# Substitutions in a nanobody against a cyanobacterial DUF1257 protein

The target was a DUF1257 domain-containing protein from Cyanobacteriota.

Target sequence: MSHFSTLRTKVTDAAILTSALNDLGISVQTDADVRGYNGQQIRADIVAVLEGEYDLGWSQNADGSFDLIADLWGVAKRHNQTELINSINQKYAINKTLSEVKRTGLNNANVSLVLQ

Starting nanobody, numbered sequentially along the chain: QVQLVESGGGLVQAGDSLRLSCAASGRTFSRYTMAWFRQAPGKEREFVAAIKWSDGSTYYADSVRGRFTISKDNAKNTVNLRMNSLKSEDTAIYYCAAVWGTDPDYLPLPSVYQYWGQGTQVTVSS

Co-folded model of the target and the binder:
Amino acid sequence: MSHFSTLRTKVTDAAILTSALNDLGISVQTDADVRGYNGQQIRADIVAVLEGEYDLGWSQNADGSFDLIADLWGVAKRHNQTELINSINQKYAINKTLSEVKRTGLNNANVSLVLQ
Amino acid sequence: QVQLVESGGGLVQAGDSLRLSCAASGRTFSRYTMAWFRQAPGKEREFVAAIKWSDGSTYYADSVRGRFTISKDNAKNTVNLRMNSLKSEDTAIYYCAAVWGTDPDYLPLPSVYQYWGQGTQVTVSS
Repeated sequence: MSHFSTLRTKVTDAAILTSALNDLGISVQTDADVRGYNGQQIRADIVAVLEGEYDLGWSQNADGSFDLIADLWGVAKRHNQTELINSINQKYAINKTLSEVKRTGLNNANVSLVLQ
Repeated sequence: QVQLVESGGGLVQAGDSLRLSCAASGRTFSRYTMAWFRQAPGKEREFVAAIKWSDGSTYYADSVRGRFTISKDNAKNTVNLRMNSLKSEDTAIYYCAAVWGTDPDYLPLPSVYQYWGQGTQVTVSS
């Protein structure tokens, strides 16, 4: 049976999530398969390639939010999954805040949408 | 794997026009936003323009709005920057960059970009 869980997250920005994973030293792939139980795989938009045989994945919903997709039982074999996921979420929040601060500091560098 | 290669840089006089191209290879960038940044000596990398591949939406820094035009060519998988009415302050190395899945408000931030070219020099003499 498939052991993939899908969990809602507060992630809304793929670039910031990628930067968070990179900052934690976690290998990132895009549009790739998440490894699960018994060689099962499921496609995700962003994949954290973990040591061992199980990965974490994120896929964007229509509303722009990302769901976490993983076989969390399998991830737990080599990782403290709660600490790992919390570390990723914390780094994501820090990097999003830093990006918002940097963008606010560029308030005289205006960016305009021009529809053609 | 993924490569962005800029071309079209050179030495021109103020008031001239120049066209930069960025060839993207190694994957389809259909969900990406492609951007140009520039960096003058002693300055930080500065956003110039961006185009969302999927719907053609464009974004410009105020300093180039009305003078520069970003466009894409789906068949050639290229992004172009037409630069008109060039000024000496446009002198810089111009970089092509790519990102997906980010808020448009963050497009001016180099830190969100996932892929970068090696740059092409544009020099505008007075």

None of these binders was made or assayed; all structures and effects on binding are computed predictions.

Round 1. W100Y+V112I changed the binder's CDR3, where W100 lay against target A14, D45, I46 and F66, and V112 grazed target A15 and S99. Should the binder carry this pair, its affinity was predicted to rise, and the variant became the working design. Y100 traded target F66 for T30 and formed a backbone hydrogen bond with target A15, while I112 remained peripheral. Binder R31 gained a salt bridge to target D31 and binder Y32 a hydrogen bond to target T30, although some contacts with the target's C-terminal tail were lost. The smaller ring may have let CDR1 and CDR3 settle closer, but neither substitution was tried alone.

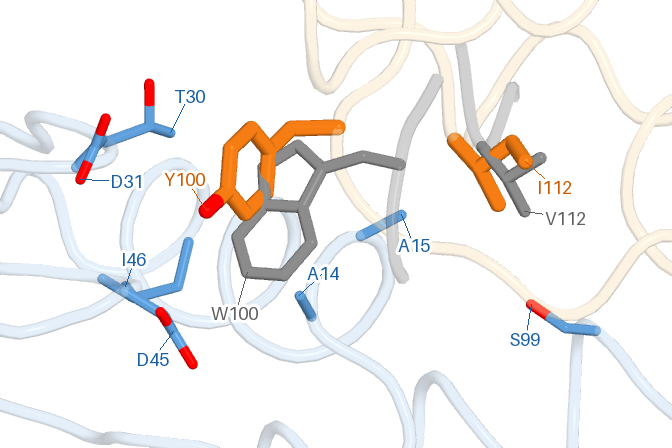
W100Y+V112I near target A14, A15, T30, D45, I46 and S99, with old side chains gray, new ones orange and target residues blue. Dashes in these pictures mark polar contacts in a single prediction; the discussion ignores those that don't recur across predictions.

Round 2. L109E+Q114N replaced a leucine resting on target S99 and K102 and a glutamine resting on target T18. The prediction marked the pair as strongly affinity-reducing, and it was dropped. The variant could not be placed reliably on the target. Despite the nearby lysine, position 109 may need a nonpolar side chain against this helix, though N114 could also have contributed.

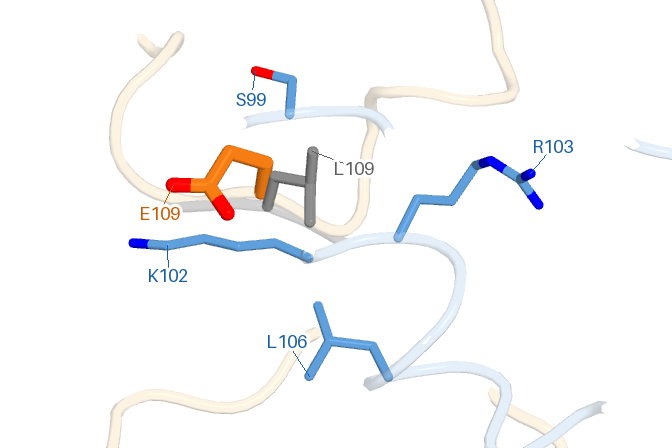
L109E beside target S99, K102, R103 and L106.

Round 3. S57G removed a CDR2 side chain that only brushed target L115. Predicted affinity was retained at about the same level, and the working design kept S57. G57 made no lasting contact, suggesting that the serine had contributed little.

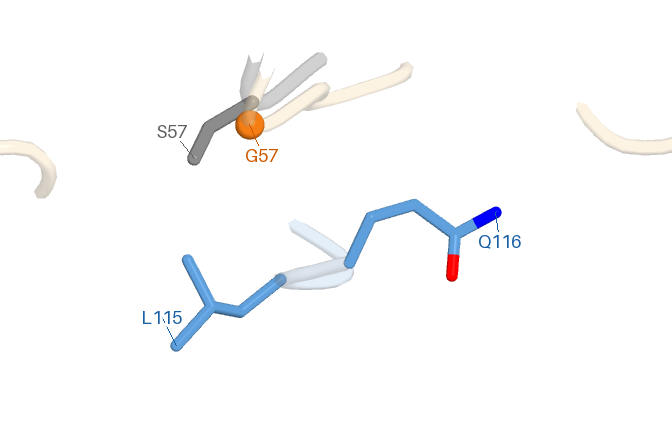
S57G near target L115 and Q116.

Round 4. Y100T replaced the ring lying across target A14, T30, D45 and I46. In this variant, modelled recognition of the target was far poorer than in the working design, so Y100 stayed. No dependable binding arrangement emerged. Threonine retains a hydroxyl but was probably too short to span this surface.

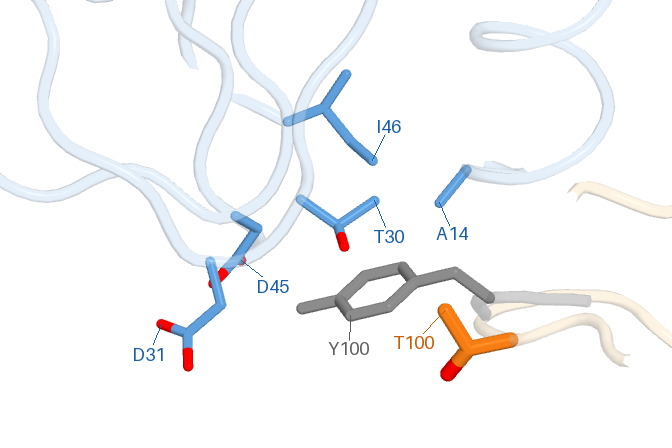
Y100T among target A14, T30, D31, D45 and I46.

Round 5. P108Y changed a CDR3 proline that sat against target L106 and L113. Should the binder carry it, affinity was expected to fall, and the proline was kept. Y108 found no stable partner on the target. The compact proline probably fitted the leucines better and may also have held the loop in shape.

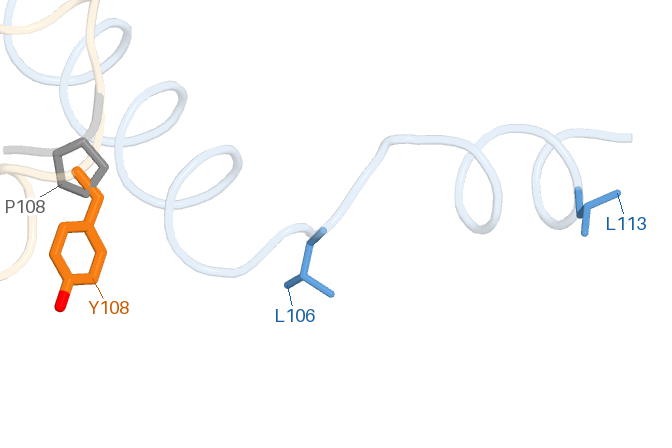
P108Y beside target L106 and L113.

Round 6. Y106H+L109W altered neighbouring CDR3 contacts. Binder Y106 touched target D13, I16, S99, E100 and R103 and hydrogen-bonded to E100, while binder L109 met target S99 and K102. The pair was predicted to be sharply affinity-reducing and was discarded. Its position on the target was uncertain. Histidine lacks tyrosine's reach and tryptophan may have crowded the helix, but the effects could not be separated.

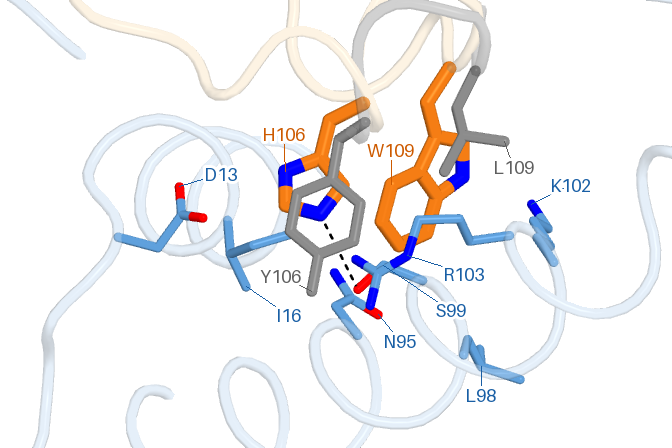
Y106H+L109W with target D13, I16, S99, K102 and R103.

Round 7. Y100V put a small hydrophobic residue in place of the tyrosine covering target A14, T30, D45 and I46. Computed affinity was greatly diminished versus the working design, which stood unchanged. As with threonine, no reliable complex emerged, suggesting that a short, branched side chain could not replace the ring whatever its polarity.

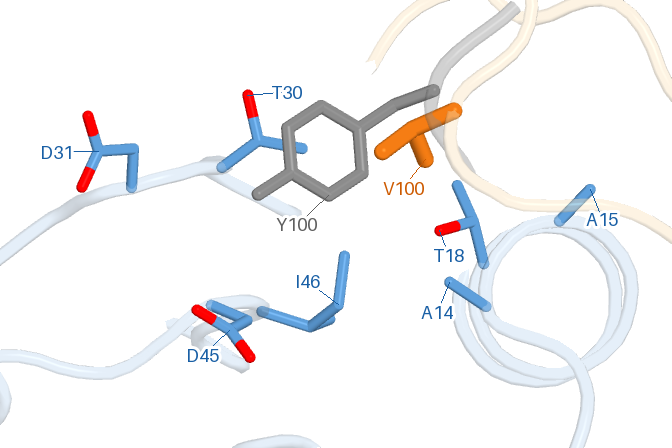
Y100V among target A14, A15, T30, D45 and I46.

Round 8. G101M+S111F enlarged a glycine whose backbone hydrogen-bonded to target A14 and A15, and a serine that scarcely reached target K102. In this variant, predicted recognition of the target was improved, and both substitutions entered the working design. M101 kept the bond to A14 and added packing against target D45 and Q60, while F111 lay on target S19, S99 and K102. Binder R27 also gained a salt bridge to target D31, and binder Y100 a hydrogen bond to the backbone of target D45. Both new side chains plausibly buried more surface, though their shares of the gain were unknown.

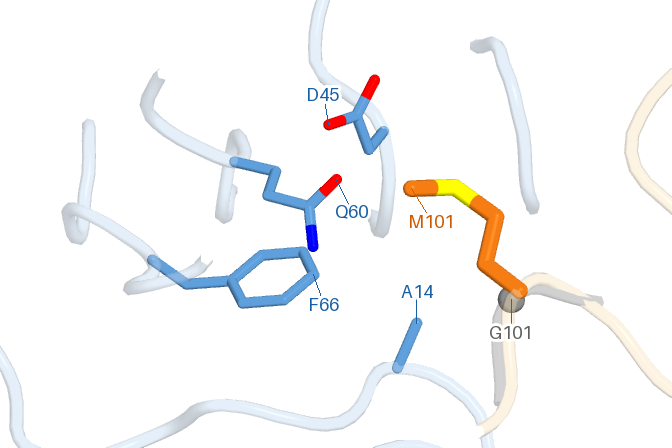
G101M beside target A14, D45, Q60 and F66.

Round 9. Q114L replaced the CDR3 glutamine lying against target T18. Should the binder carry it, affinity was predicted to rise, so L114 was carried forward. The leucine only skimmed target T18, N22 and T30. Elsewhere, binder T102 gained contact with target A15 and binder D103 a salt bridge to target R103, while binder D62, R65 and M101 lost contacts. The leucine's own contacts did not explain the gain; a small shift of CDR3 may have.

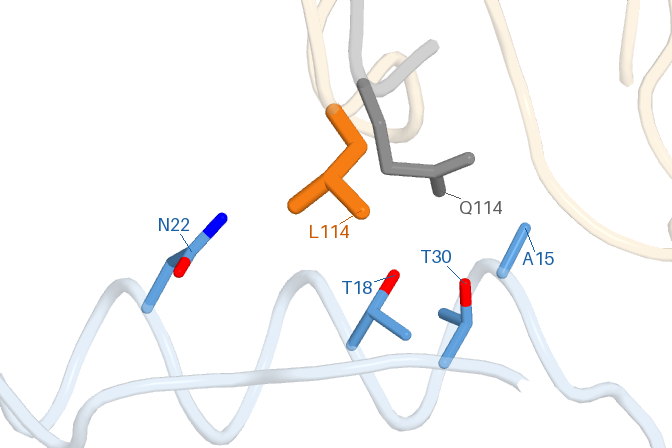
Q114L near target A15, T18, N22 and T30.

Round 10. G56Y+S57T changed CDR2 residues that both grazed target Q116. The prediction marked the pair as roughly affinity-neutral, and it was not adopted. Neither new residue held on to the target, although binder D62 and R65 regained contacts with target S112 and V114, respectively. This part of CDR2 appeared too peripheral to matter much.

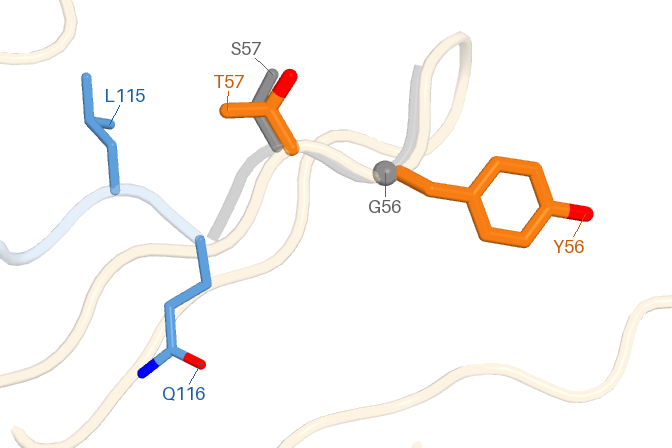
G56Y+S57T near target L115 and Q116.

Round 11. D55Y+L114D replaced an aspartate in slight contact with target Q116 and the leucine skimming target T18, N22 and T30. Predicted affinity was severely diminished versus the working design, and the pair was rejected. Y55 made no persistent contact, and D114 only brushed target T18. Binder R27, R31 and Y100 all lost their polar bonds to target D31. A new negative charge may have disturbed that network, but D55Y could not be excluded as the cause.

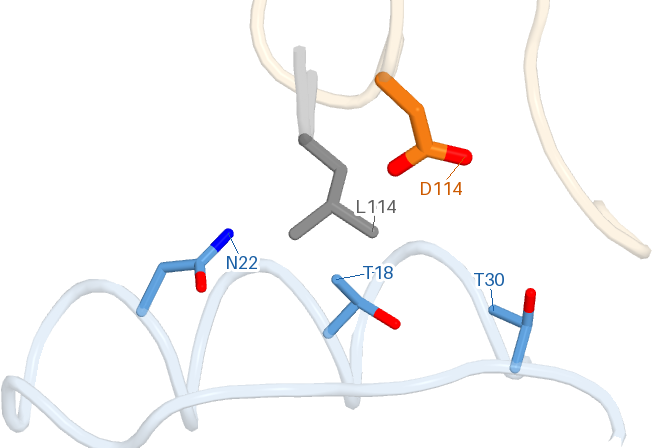
L114D beside target T18, N22 and T30.

Round 12. G56Y+Y100L changed the glycine near target Q116 and the tyrosine that now covered target A14, T30, D31, D45 and I46, with hydrogen bonds to A15, D31 and D45. In this variant, computed recognition was far poorer, and the working design was kept. L100 reached only target A14, A15 and I46, binder M101 lost its backbone bond to target A14, and Y56 grazed target S112. Since G56Y had been tolerated in round 10, losing the ring and its hydroxyl was the likelier cause.

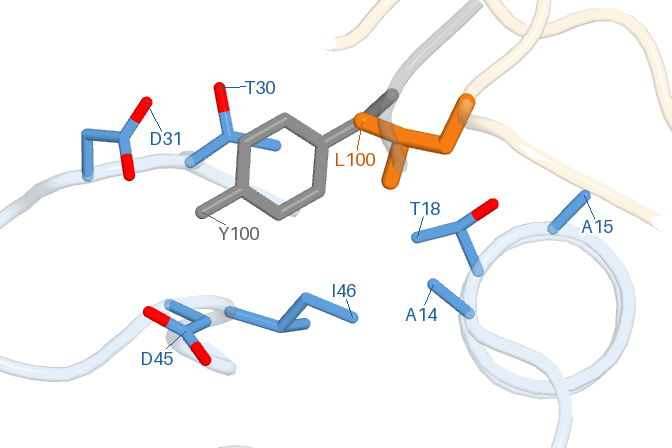
Y100L among target A14, A15, T30, D31, D45 and I46.

Round 13. F111D replaced a ring nestled against target S19, N95, L98 and S99. Should the binder carry it, affinity was expected to fall, so F111 stayed. D111 formed a salt bridge with target K102, but the ring's packing was gone, as were some of the binder's polar bonds to target T30 and D31. A probably exposed ion pair seemed a poor exchange for covering the helical surface.

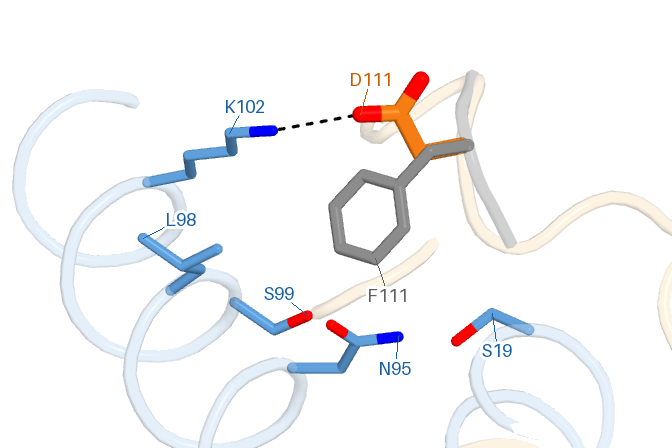
F111D with target S19, N95, L98, S99 and K102.

Round 14. D55Y+Y106R changed the aspartate near target Q116 and the tyrosine that lay on target D13, I16, S99, E100 and R103, hydrogen-bonding to K96, E100 and R103. The pair was modelled as strongly affinity-reducing and was set aside. R106 still touched target I16 and formed salt bridges with target D13 and E100, but gave up the tyrosine's other partners. Y55 found no steady partner, and the bonds to target D31 disappeared as in round 11. Charge pairing may not have made up for the ring's fit, although both rounds shared D55Y, which was never tried alone.

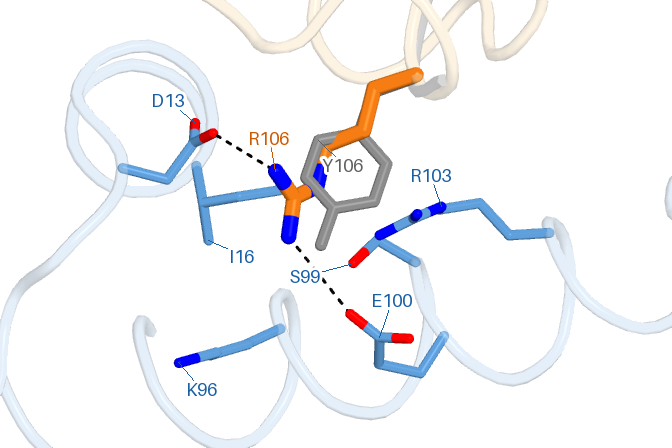
Y106R among target D13, I16, K96, S99, E100 and R103.

Round 15. Y32T+Y100D replaced the CDR1 tyrosine hydrogen-bonded to target T30 and the CDR3 tyrosine spanning target A14, T30, D31, D45 and I46. Predicted affinity was greatly diminished versus the working design, which kept both tyrosines. The variant had no trustworthy placement. Aspartate would probably be repelled by target D31 and D45, and shortening binder residue 32 may have added to the loss.

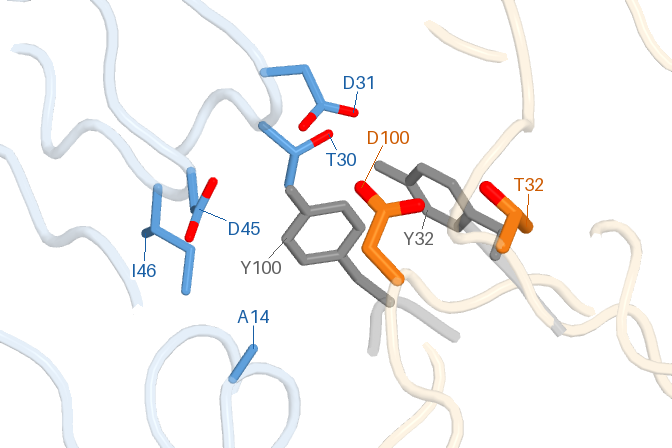
Y32T+Y100D laid onto the working design's pose, near target A14, T30, D31, D45 and I46.

Round 16. V99F enlarged a CDR3 valine that lightly touched target A15. In this variant, predicted recognition was far poorer than in the working design, and V99 was retained. No reliable complex was available to explain the loss. The bulky ring may have distorted the base of the loop next to binder Y100.

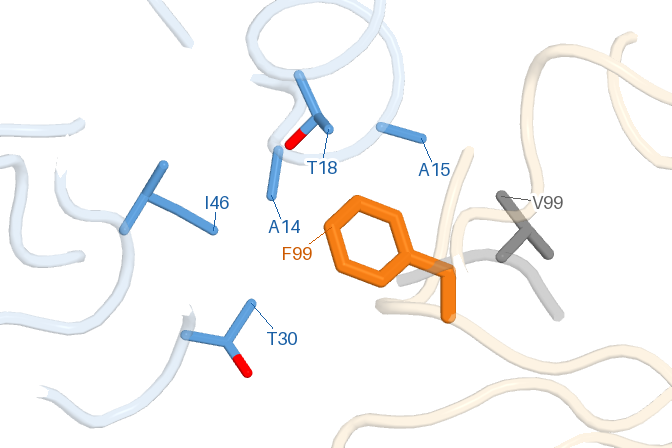
V99F near target A14, A15, T18, T30 and I46.

The best design was the one reached in round 9. It carried W100Y+G101M+S111F+V112I+Q114L and was predicted to bind far better than the starting nanobody.

Final sequence: QVQLVESGGGLVQAGDSLRLSCAASGRTFSRYTMAWFRQAPGKEREFVAAIKWSDGSTYYADSVRGRFTISKDNAKNTVNLRMNSLKSEDTAIYYCAAVYMTDPDYLPLPFIYLYWGQGTQVTVSS

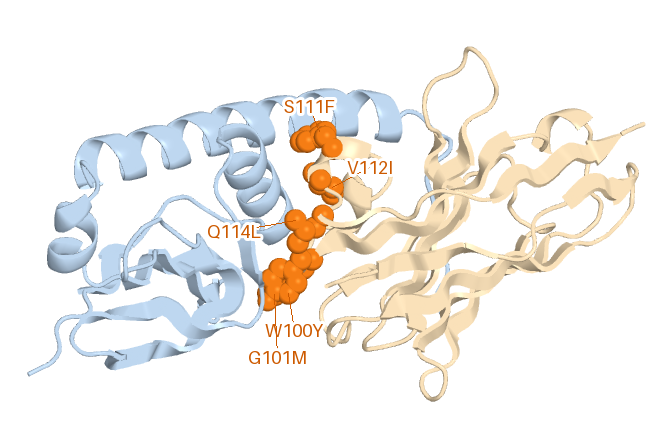
The whole final complex, with the target pale blue, the binder pale orange and side chains that differ from the start as orange spheres.

The predictions favored an interface carried by CDR3. At binder position 100 they favored tyrosine, with its ring over target A14, T30 and I46 and hydrogen bonds to target D31 and D45. Backbone bonds from binder Y100 and M101 held target A15 and A14, while R27, R31 and Y32 of CDR1 supplied polar partners for target T30, D31 and D45. Along the target helix from N95 to L106, the preferred binder had tyrosine at 106, proline at 108 and nonpolar side chains at 109 and 111, though 106 and 109 were only changed alongside other positions. Leucine was favored over glutamine at binder 114, and changes at 56 and 57 offered little. The predictions argued against nonaromatic residues at binder 100, extra bulk at 99 or 108, and trading a well-packed side chain for a charged one, even where a salt bridge could form.